Shaping a minibinder for a DUF3800 protein

How does a small helical protein cover a surface that mixes greasy side chains, acidic groups and exposed backbone? Nonpolar patches favor burial, but each polar group taken out of water needs a new partner. That is the problem posed by our target, a DUF3800 domain-containing protein from Sphingobacteriaceae. Every structure and outcome here is computed, and none comes from a binding measurement.

The target sequence: MSALYDIEKADDGTSYKFTTTSGLVYVAYFTEFILLDVNGEEIQVVSFGFACDRPDETKRHDSRVKLTIIHIVEEFFATQSDEALLYMCMDGDGKGRNRYITFGRWFREAGGLLEKYNFASRDPKARFYSSIILSSSNPQKQRMIDAFYYTINYWGL

The starting binder, of 63 residues: LFEEVIKALKELSKEYRKELRKIIRRARRRGPSSIKSSRTRRKIRFVFRRFFREMFELLNKLF

Predicted complex (target, then binder):
């Protein structure tokens, strides 16, 4: 049996959905985003995130959710290897930090060719957590990493 | 619910791009150093802050 949940593409063509055995519906979404470098030049990235329709009903760790989300990310990079993902978690419900740490652990355990660079907001009134994720072989890797930090720290967050 | 929020995120991203490009284009017409001026940086910062606030408000609807 596959350890992954069955993944279906949503009607918008850029999101992916799956339903757990307990009936929770997850969506993984990809949307366009722009970083700026120090010279004001645009750098195209993809904003990535995932959500559950009933987050209060998660009972305990479902390792198939982890495996399915990681697979969706790996498939994205398999077909779009020169892109970068911007992962942003807000802490409006008080659980953003935990999702951020858990997602980071998943990437370390995977041990693939993807790299992840992290930022956490220092403002206690506006906590959010973000990462840029990209391939080790991305030809614009350092430029994207630099623009991520400049955009987050320098331009607006 | 998910589809409506995702569509709204895409439209917000398009609006943000258009506004950002206008600021940069006007600054470049004044000269290449104008991109780094404090006035231009403040305008760019305002756009990013508004965009992120609105984006986070939309994402809150998913949780």
């Amino acid at each position: 049996m596959s350890a992954l949940y069955d993944i279906e593409k949503a009607d918008d063509g850029t999101s992916y959905k799956f339903t757990t055995t307990s009936g929770l519906v997850y969506v993984a979404y990809f949307t366009e985003f722009i970083l700026l470098d120090v010279n004001g030049e645009e750098i195209q990235v993809v904003s990535f995130g995932f959500a559950c329709d009933r987050p209060d009903e998660t009972k305990r760790h479902d390792s198939r959710v982890k495996l399915t989300i990681i697979h969706i990310v790996e498939e994205f990079f398999a077909t779009q290897s020169d892109e970068a993902l911007l992962y942003m978690c807000m802490d409006g419900d008080g659980k953003g930090r935990n999702r951020y740490i858990t997602f980071g652990r998943w990437f370390r355990e995977a041990g693939g060719l993807l790299e992840k660079y992290n930022f956490a907001s220092r403002d206690p009134k506006a906590r959010f957590y973000s990462s840029i994720i990209l391939s080790s072989s991305n030809p614009q890797k350092q430029r994207m990493i630099d623009a991520f930090y400049y955009t987050i720290n320098y331009w607006g967050l | 619910l998910f589809e409506e929020v995702i569509k709204a995120l895409k439209e917000l991203s398009k609006e943000y791009r258009k506004e950002l490009r206008k600021i940069i284009r006007r600054a470049r017409r004044r000269g290449p150093s104008s991109i780094k001026s404090s006035r231009t940086r403040r305008k760019i910062r305002f756009v990013f802050r508004r965009f992120f606030r609105e984006m986070f408000e939309l994402l809150n609807k998913l949780f």

Each trial mutates the template, meaning the best design so far. Mutations are always in the binder, and the partners they touch belong to the target.

Problem 1. In helix 1, E3 lies against the like-charged target D11, K10 hydrogen-bonds to T14, and I24 grazes L36 and G40. In helix 3, F56 covers M88, M90 and F128. What do E3Y, K10L, I24Q and F56W do together?

Solution. The variant is a poorer predicted binder, so the template stays. Y3 meets target A10, L10 meets T31, Q24 bonds to the G40 backbone, and W56 rests on M90 and G92. Losing the T14 bond and binder R28's salt bridge to E41 may outweigh any relief from repulsion.

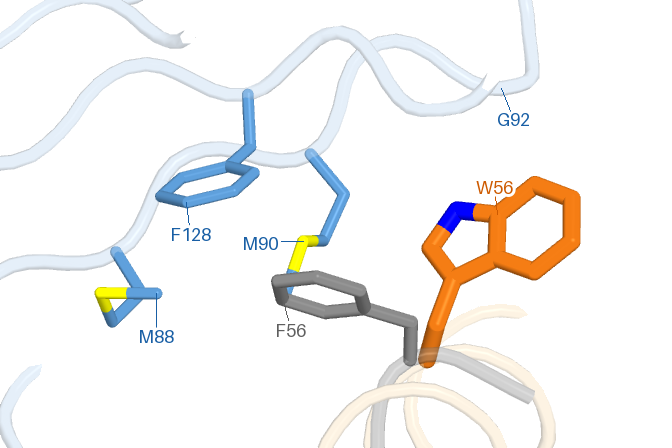
F56W near target M88, M90 and F128, with the old side chain gray, the new one orange and target residues blue. Dashes in these pictures mark polar contacts in a single prediction; some don't hold up in repeat predictions, and the text doesn't count them.

Problem 2. R41, in helix 3, lies against target Y154 and W155 and hydrogen-bonds to Y154. How does R41M fare?

Solution. It is predicted to be tolerated, without gain, and is not kept. Methionine retains both ring contacts, suggesting that the hydrogen bond adds little.

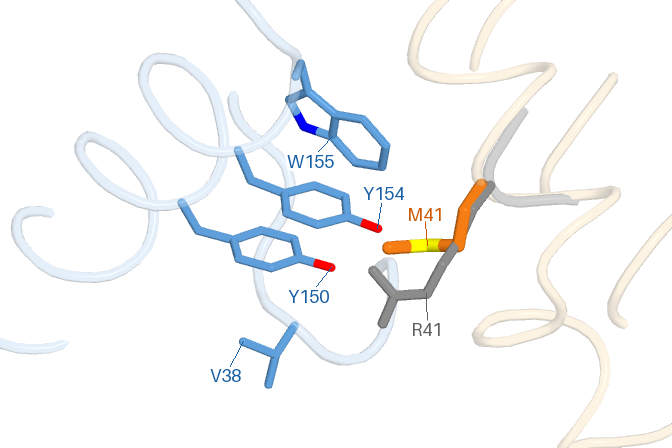
R41M beside target Y154 and W155.

Problem 3. In helix 3, F48 touches target L36, T151 and W155, while F56 covers M88, M90 and F128. What follows from F48H with F56G?

Solution. The score is about level, and the template stands. H48 contacts W155 and L157, and G56 only grazes M90. Apparently neither phenylalanine is indispensable.

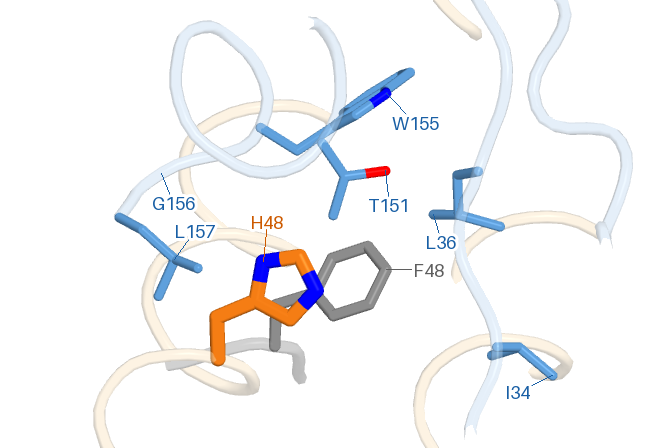
F48H among target L36, T151, W155 and L157.

Problem 4. Along helix 1, R17 pairs with target E32 and touches I34, and R28 pairs with E41. What happens with R17K and R28K?

Solution. Predicted binding hardly changes, and neither is adopted. The lysines preserve these contacts, so positive charge probably matters more than which group carries it.

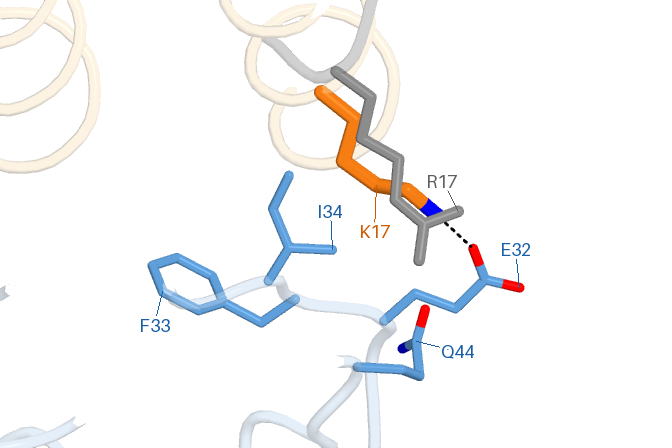
R17K with target E32 and I34.

Problem 5. M55, in helix 3, rests on target M88. What is the effect of M55S?

Solution. The mutation is predicted to be tolerated but is not carried forward. Serine finds no lasting partner, which suggests that this M88 contact contributes little.

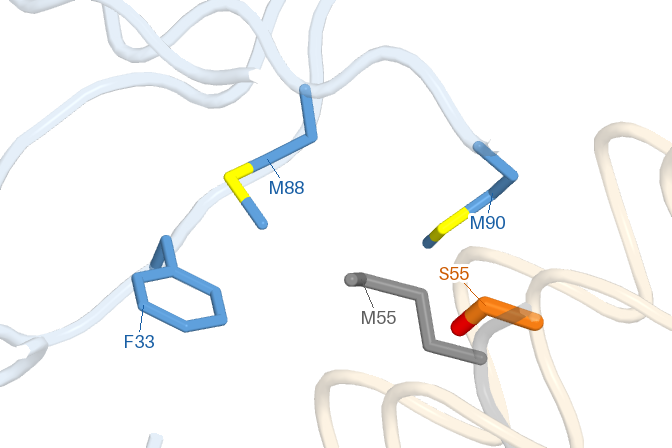
M55S near target F33, M88 and M90.

Problem 6. Binder F48 still touches L36, T151 and W155, and F56 still covers M88, M90 and F128. What about F48N with F56G?

Solution. This pair is superior by the score and becomes the template. N48 touches target L157 and hydrogen-bonds to the G156 backbone, while G56 grazes M90. Trial 3 also carries F56G, so the comparison singles out asparagine over histidine. Its amide plausibly suits the exposed backbone at the target's C-terminus.

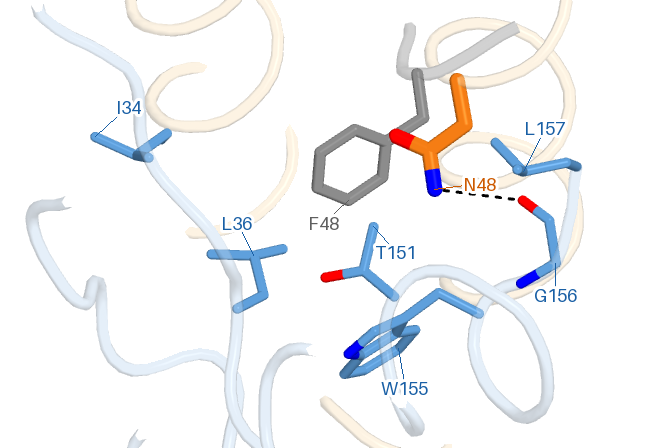
F48N among target W155, G156 and L157.

Problem 7. In helix 1, I24 grazes target G40 and R28 pairs with E41. In helix 3, R41 lies on Y154 and W155, and R49 touches L157 and bonds to its backbone. Where do I24Q, R28N, R41F and R49M lead?

Solution. The variant is predicted to bind far worse and is dropped. Q24 bonds to the G40 backbone, N28 has no steady partner, F41 touches Y154 and M49 touches W155. The E41 salt bridge and the bonds to G156 and L157 vanish, a likely cost that cannot be assigned to one mutation.

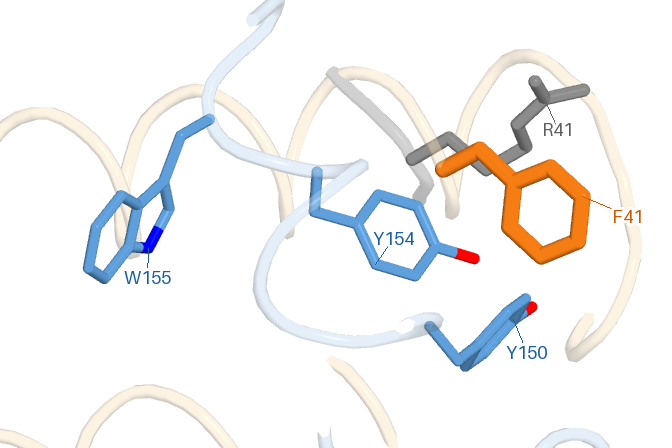
R41F beside target Y150, Y154 and W155.

Problem 8. Binder Y16 in helix 1 touches F33 and I34, and K36 in helix 2 touches V38 and bonds to N39. In helix 3, F52 contacts F33, M88 and L157, and L62 contacts Y29 and A51. What comes of Y16E, K36Y, F52G and L62F?

Solution. A far poorer predicted binder results, and the template stays. Y36 keeps the N39 bond, but E16, G52 and F62 only brush the target. Lost nonpolar packing, especially around target F33, is a plausible cause.

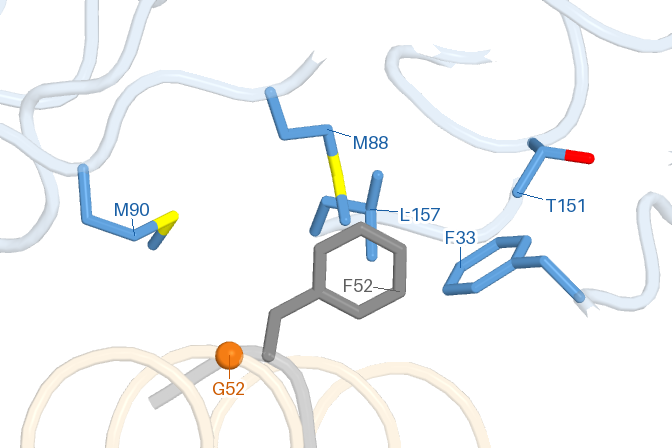
F52G near target F33, M88 and L157.

Problem 9. I6, in helix 1, rests on target Y29. Binder N48 and R49 bond to the backbones of G156 and L157 respectively. How do I6L, N48T and R49V fare?

Solution. Together they are predicted to be severely damaging and are discarded. L6 still touches Y29, but T48 loses steady contact and V49 scarcely reaches the terminus. These short, branched side chains seem unable to replace the backbone bonds.

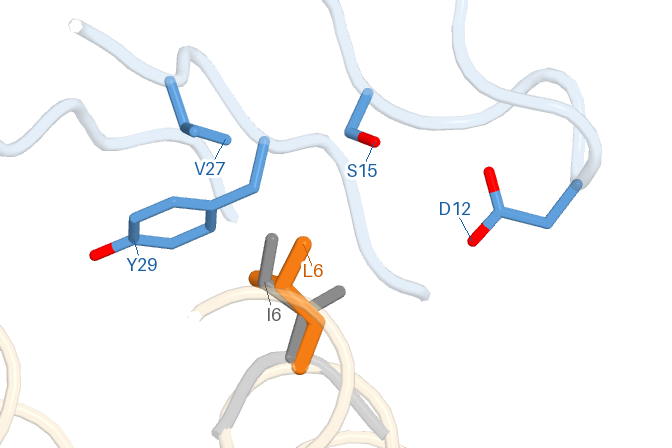
I6L near target S15, V27 and Y29.

Problem 10. With binder I6 still on target Y29, what does I6T do alone?

Solution. It is predicted to be advantageous and joins the template. T6 touches target A10 and S15 and hydrogen-bonds to S15. The binder shifts, its F2 leaving A51, C52 and D53 for E8, A10 and S15. Threonine offers both a methyl and a hydroxyl, which may favor this new seating.

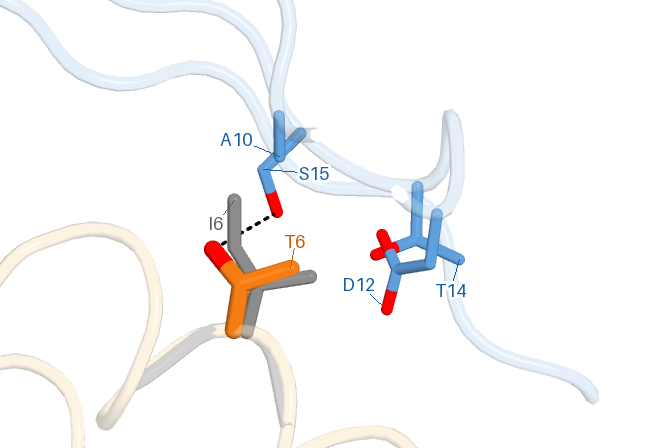
I6T near target A10 and S15, with the old binder laid onto the new pose.

Problem 11. R45, in helix 3, lies against target G156. What should we expect of R45T?

Solution. By the score it is about equal, so R45 remains. Threonine keeps the G156 contact and bonds to the W155 backbone. The new bond may merely repay the cost of displacing water.

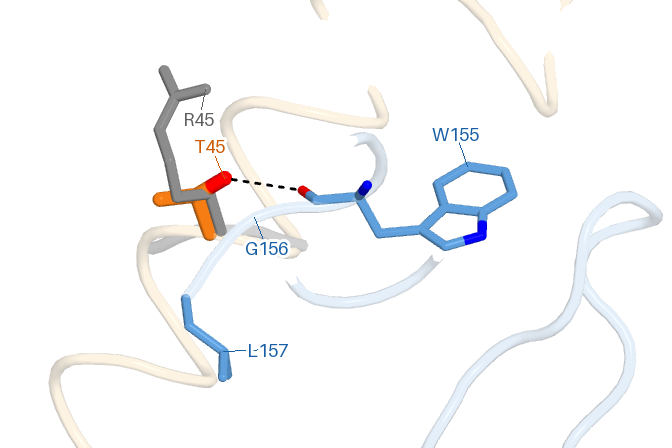
R45T beside target W155, G156 and L157.

Problem 12. Binder Y16 touches F33 and bonds to the I34 backbone, and R17 touches I34 and pairs with E32. The terminal F63 covers V25, V27 and A51 through D53. What do Y16F, R17K and F63L bring?

Solution. They give a better predicted binder, our next template. F16 lies on F33 and I34, binder K17 keeps the salt bridge, and L63 touches V27 and A51. Elsewhere, binder L20 gains L36 and K36 bonds to Y150. Improved nonpolar fit may be responsible, though no mutation is isolated.

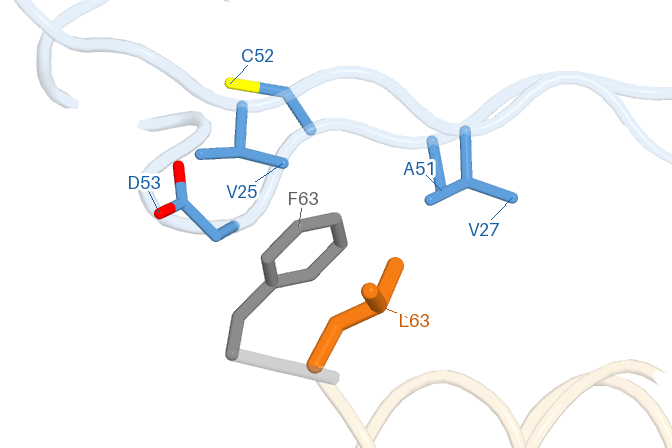
F63L among target V25, V27 and A51.

Problem 13. Binder L1, at the chain's start, and E11, in helix 1, have no steady partners. In helix 3, M55 touches target Y29 and T31, and L59 touches Y29. What is the effect of L1H, E11Q, M55L and L59A?

Solution. The set is superior by the score and is kept. H1 and Q11 remain free, and L55 and A59 inherit the same partners. Binder E3 gains contacts with A10 and D11, but contacts at the mutated positions do not explain the improvement.

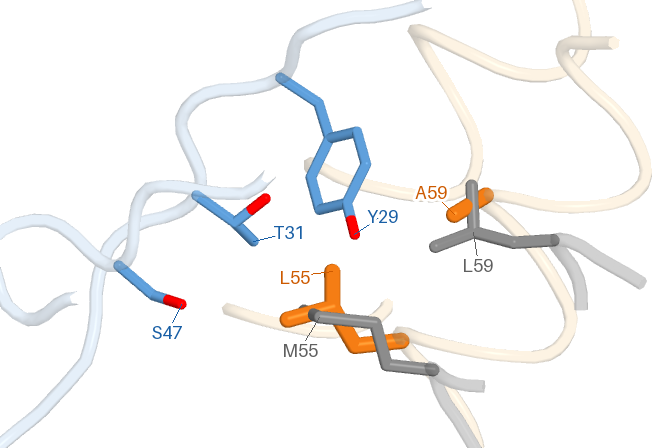
M55L and L59A near target Y29 and T31.

Problem 14. Binder R28 pairs with E41 and bonds to the N39 and G40 backbones. In helix 3, I44 touches L36 and W155, and R49 holds L157. What follows from R28E, I44P and R49A?

Solution. The variant is far inferior by the score and is rejected. It cannot be placed reliably on the target, so its contacts are unknown. Glutamate could repel E41, proline could disrupt the helix, and alanine has no side-chain donor for L157.

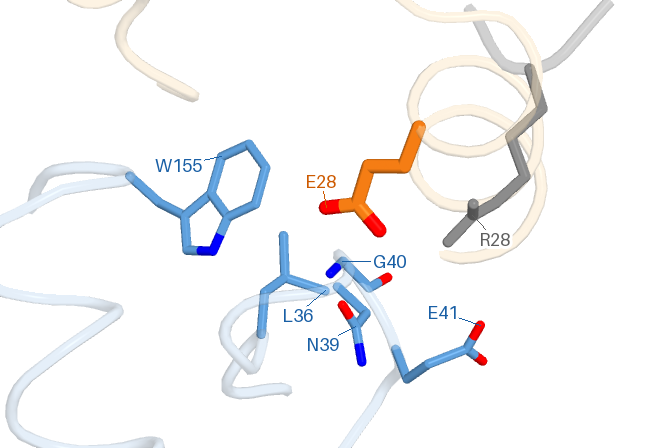
R28E near target N39, G40 and E41, with the variant laid onto the earlier design's pose.

Problem 15. Binder I24 touches L36, and F51, in helix 3, covers T31, F33 and S47. How do I24Y and F51S fare?

Solution. The pair is predicted to bind much worse, leaving the template unchanged. Y24 keeps L36 and bonds to the G40 backbone, whereas S51 only skims F33. Removing the ring at 51 is a likely cost, though tyrosine's bulk may contribute.

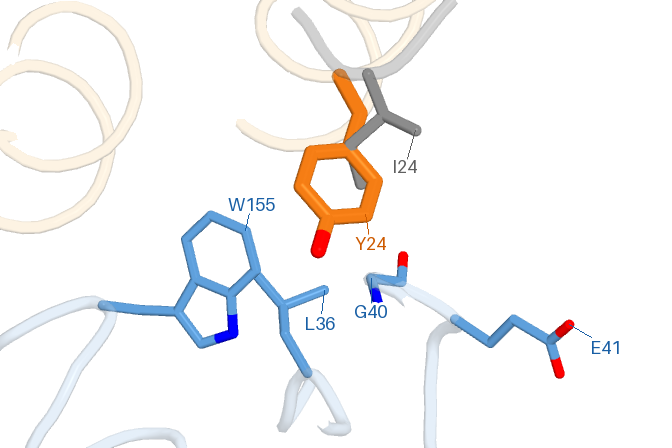
I24Y beside target L36 and G40.

Problem 16. In helix 1, F2 lies across target E8 through A10 and S15 through K17, while S13 touches E32 and bonds to its backbone. What happens with F2R and S13H?

Solution. They are predicted to be damaging and are not kept. R2 forms a salt bridge with E8 and bonds to S15, and H13 adds a bond to E32 and contact with I34. These polar links probably fail to repay the lost aromatic packing.

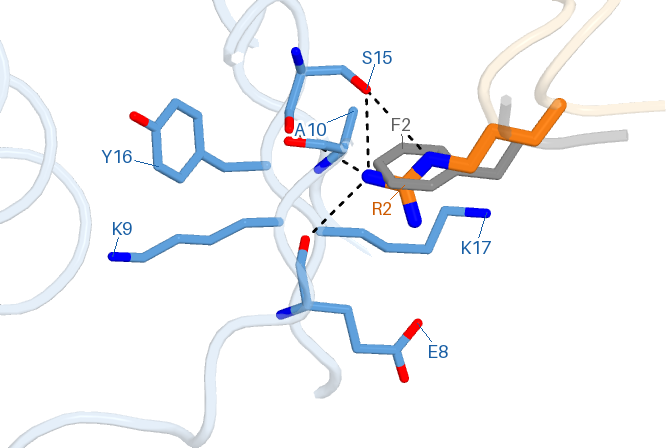
F2R among target E8, A10 and S15.

Problem 17. Binder E3 touches A10 and D11 and bonds to the D11 backbone. F16 covers F33 and I34, and F51 covers T31, F33 and S47. What do E3D, F16Y and F51L do?

Solution. Conservative as they look, they give a far poorer predicted binder, and the template stands. D3 retains only the like charge near D11, and L51 only the F33 contact. Binder Y16 adds a bond to the I34 backbone. Shorter reach at 3 and 51 may explain the decline.

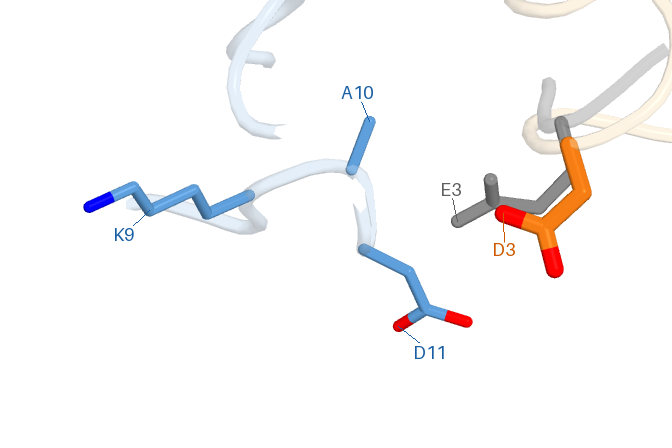
E3D beside target A10 and D11.

Problem 18. Binder T6 touches A10 and bonds to S15, F16 covers F33 and I34, and S33 in helix 2 has no steady partner. L62 touches V27 and Y29, its backbone bonding to target K17. What of T6V, F16Q, S33K and L62M?

Solution. This combination is inferior by the score and is set aside. V6 keeps only A10 and Q16 only F33, while K33 stays free and M62 preserves its contacts. The missing hydroxyl at 6 and ring at 16 are the likeliest causes.

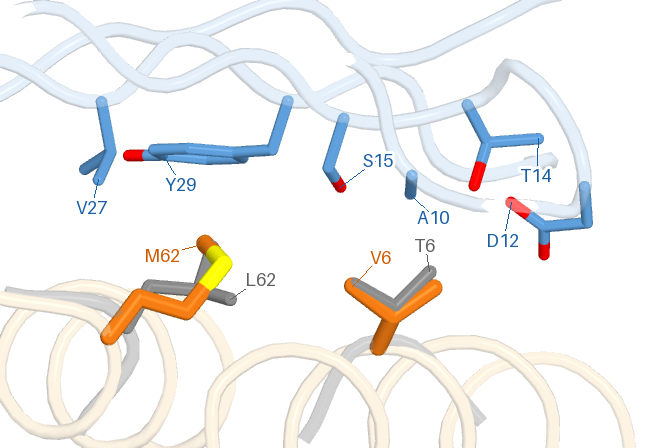
L62M and T6V with target A10, S15, V27 and Y29.

Problem 19. Binder L55 touches Y29 and T31, A59 touches Y29, and L63 spans V25 through V27 and A51 through D53. Where do L55K, A59E and L63F lead?

Solution. They are predicted to be strongly damaging and are not adopted. K55 bonds to S47, E59 bonds to Y29, and F63 keeps its predecessor's partners except Y26. Partly burying charges against Y29 may cost more than the new bonds return.

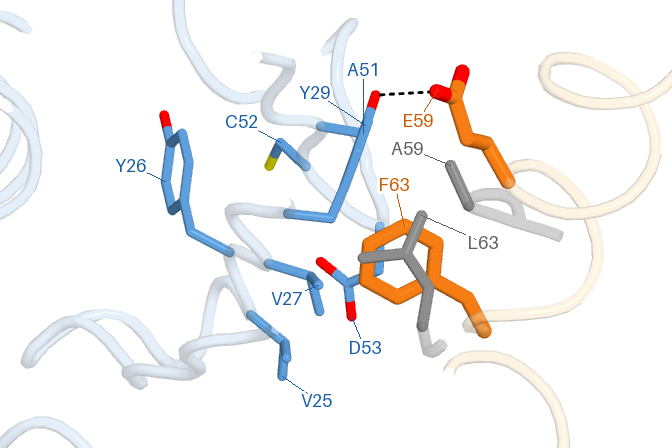
L63F and A59E with target V27, Y29 and A51.

The best design is the template from trial 13, predicted to bind far better than the start, with a confidently modelled interface. It carries L1H, I6T, E11Q, Y16F, R17K, F48N, M55L, F56G, L59A and F63L.

Its sequence: HFEEVTKALKQLSKEFKKELRKIIRRARRRGPSSIKSSRTRRKIRFVNRRFFRELGELANKLL

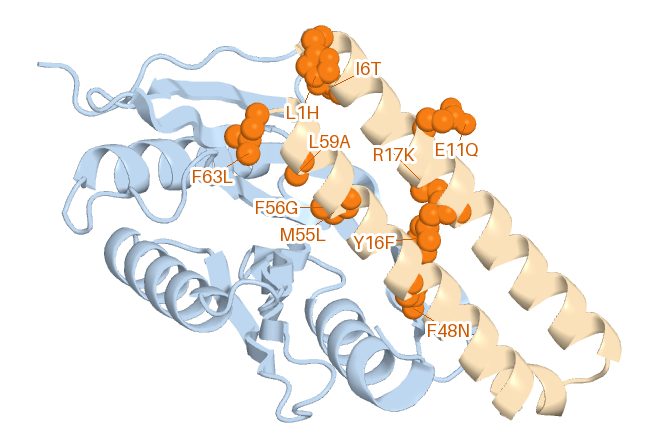
The final complex, with the target pale blue, the binder pale orange and side chains that differ from the start as orange spheres.

What, then, does this target want? The predictions favor phenylalanine at binder position 2, against target A10 and its neighbors, and at 16, 51 and 52, around target F33. Aliphatic residues suit 20, 24 and 44 near L36, and 55, 59, 62 and 63 along the strand bearing V27 and Y29. Much of this rests on grouped mutations, so individual contributions remain uncertain.

Among polar contacts, the predictions favor threonine at 6 for target S15, and asparagine at 48 with arginine at 49 for the terminal backbone. Positive side chains at 17, 21 and 28 match target E32, E42 and E41, while 41 and 45 allow some latitude. The predictions weigh against shrinking the aromatic anchors, placing charges against Y29 or an acid beside E41, and putting proline in helix 3. An extra hydrogen bond, by itself, is no assurance of better predicted binding.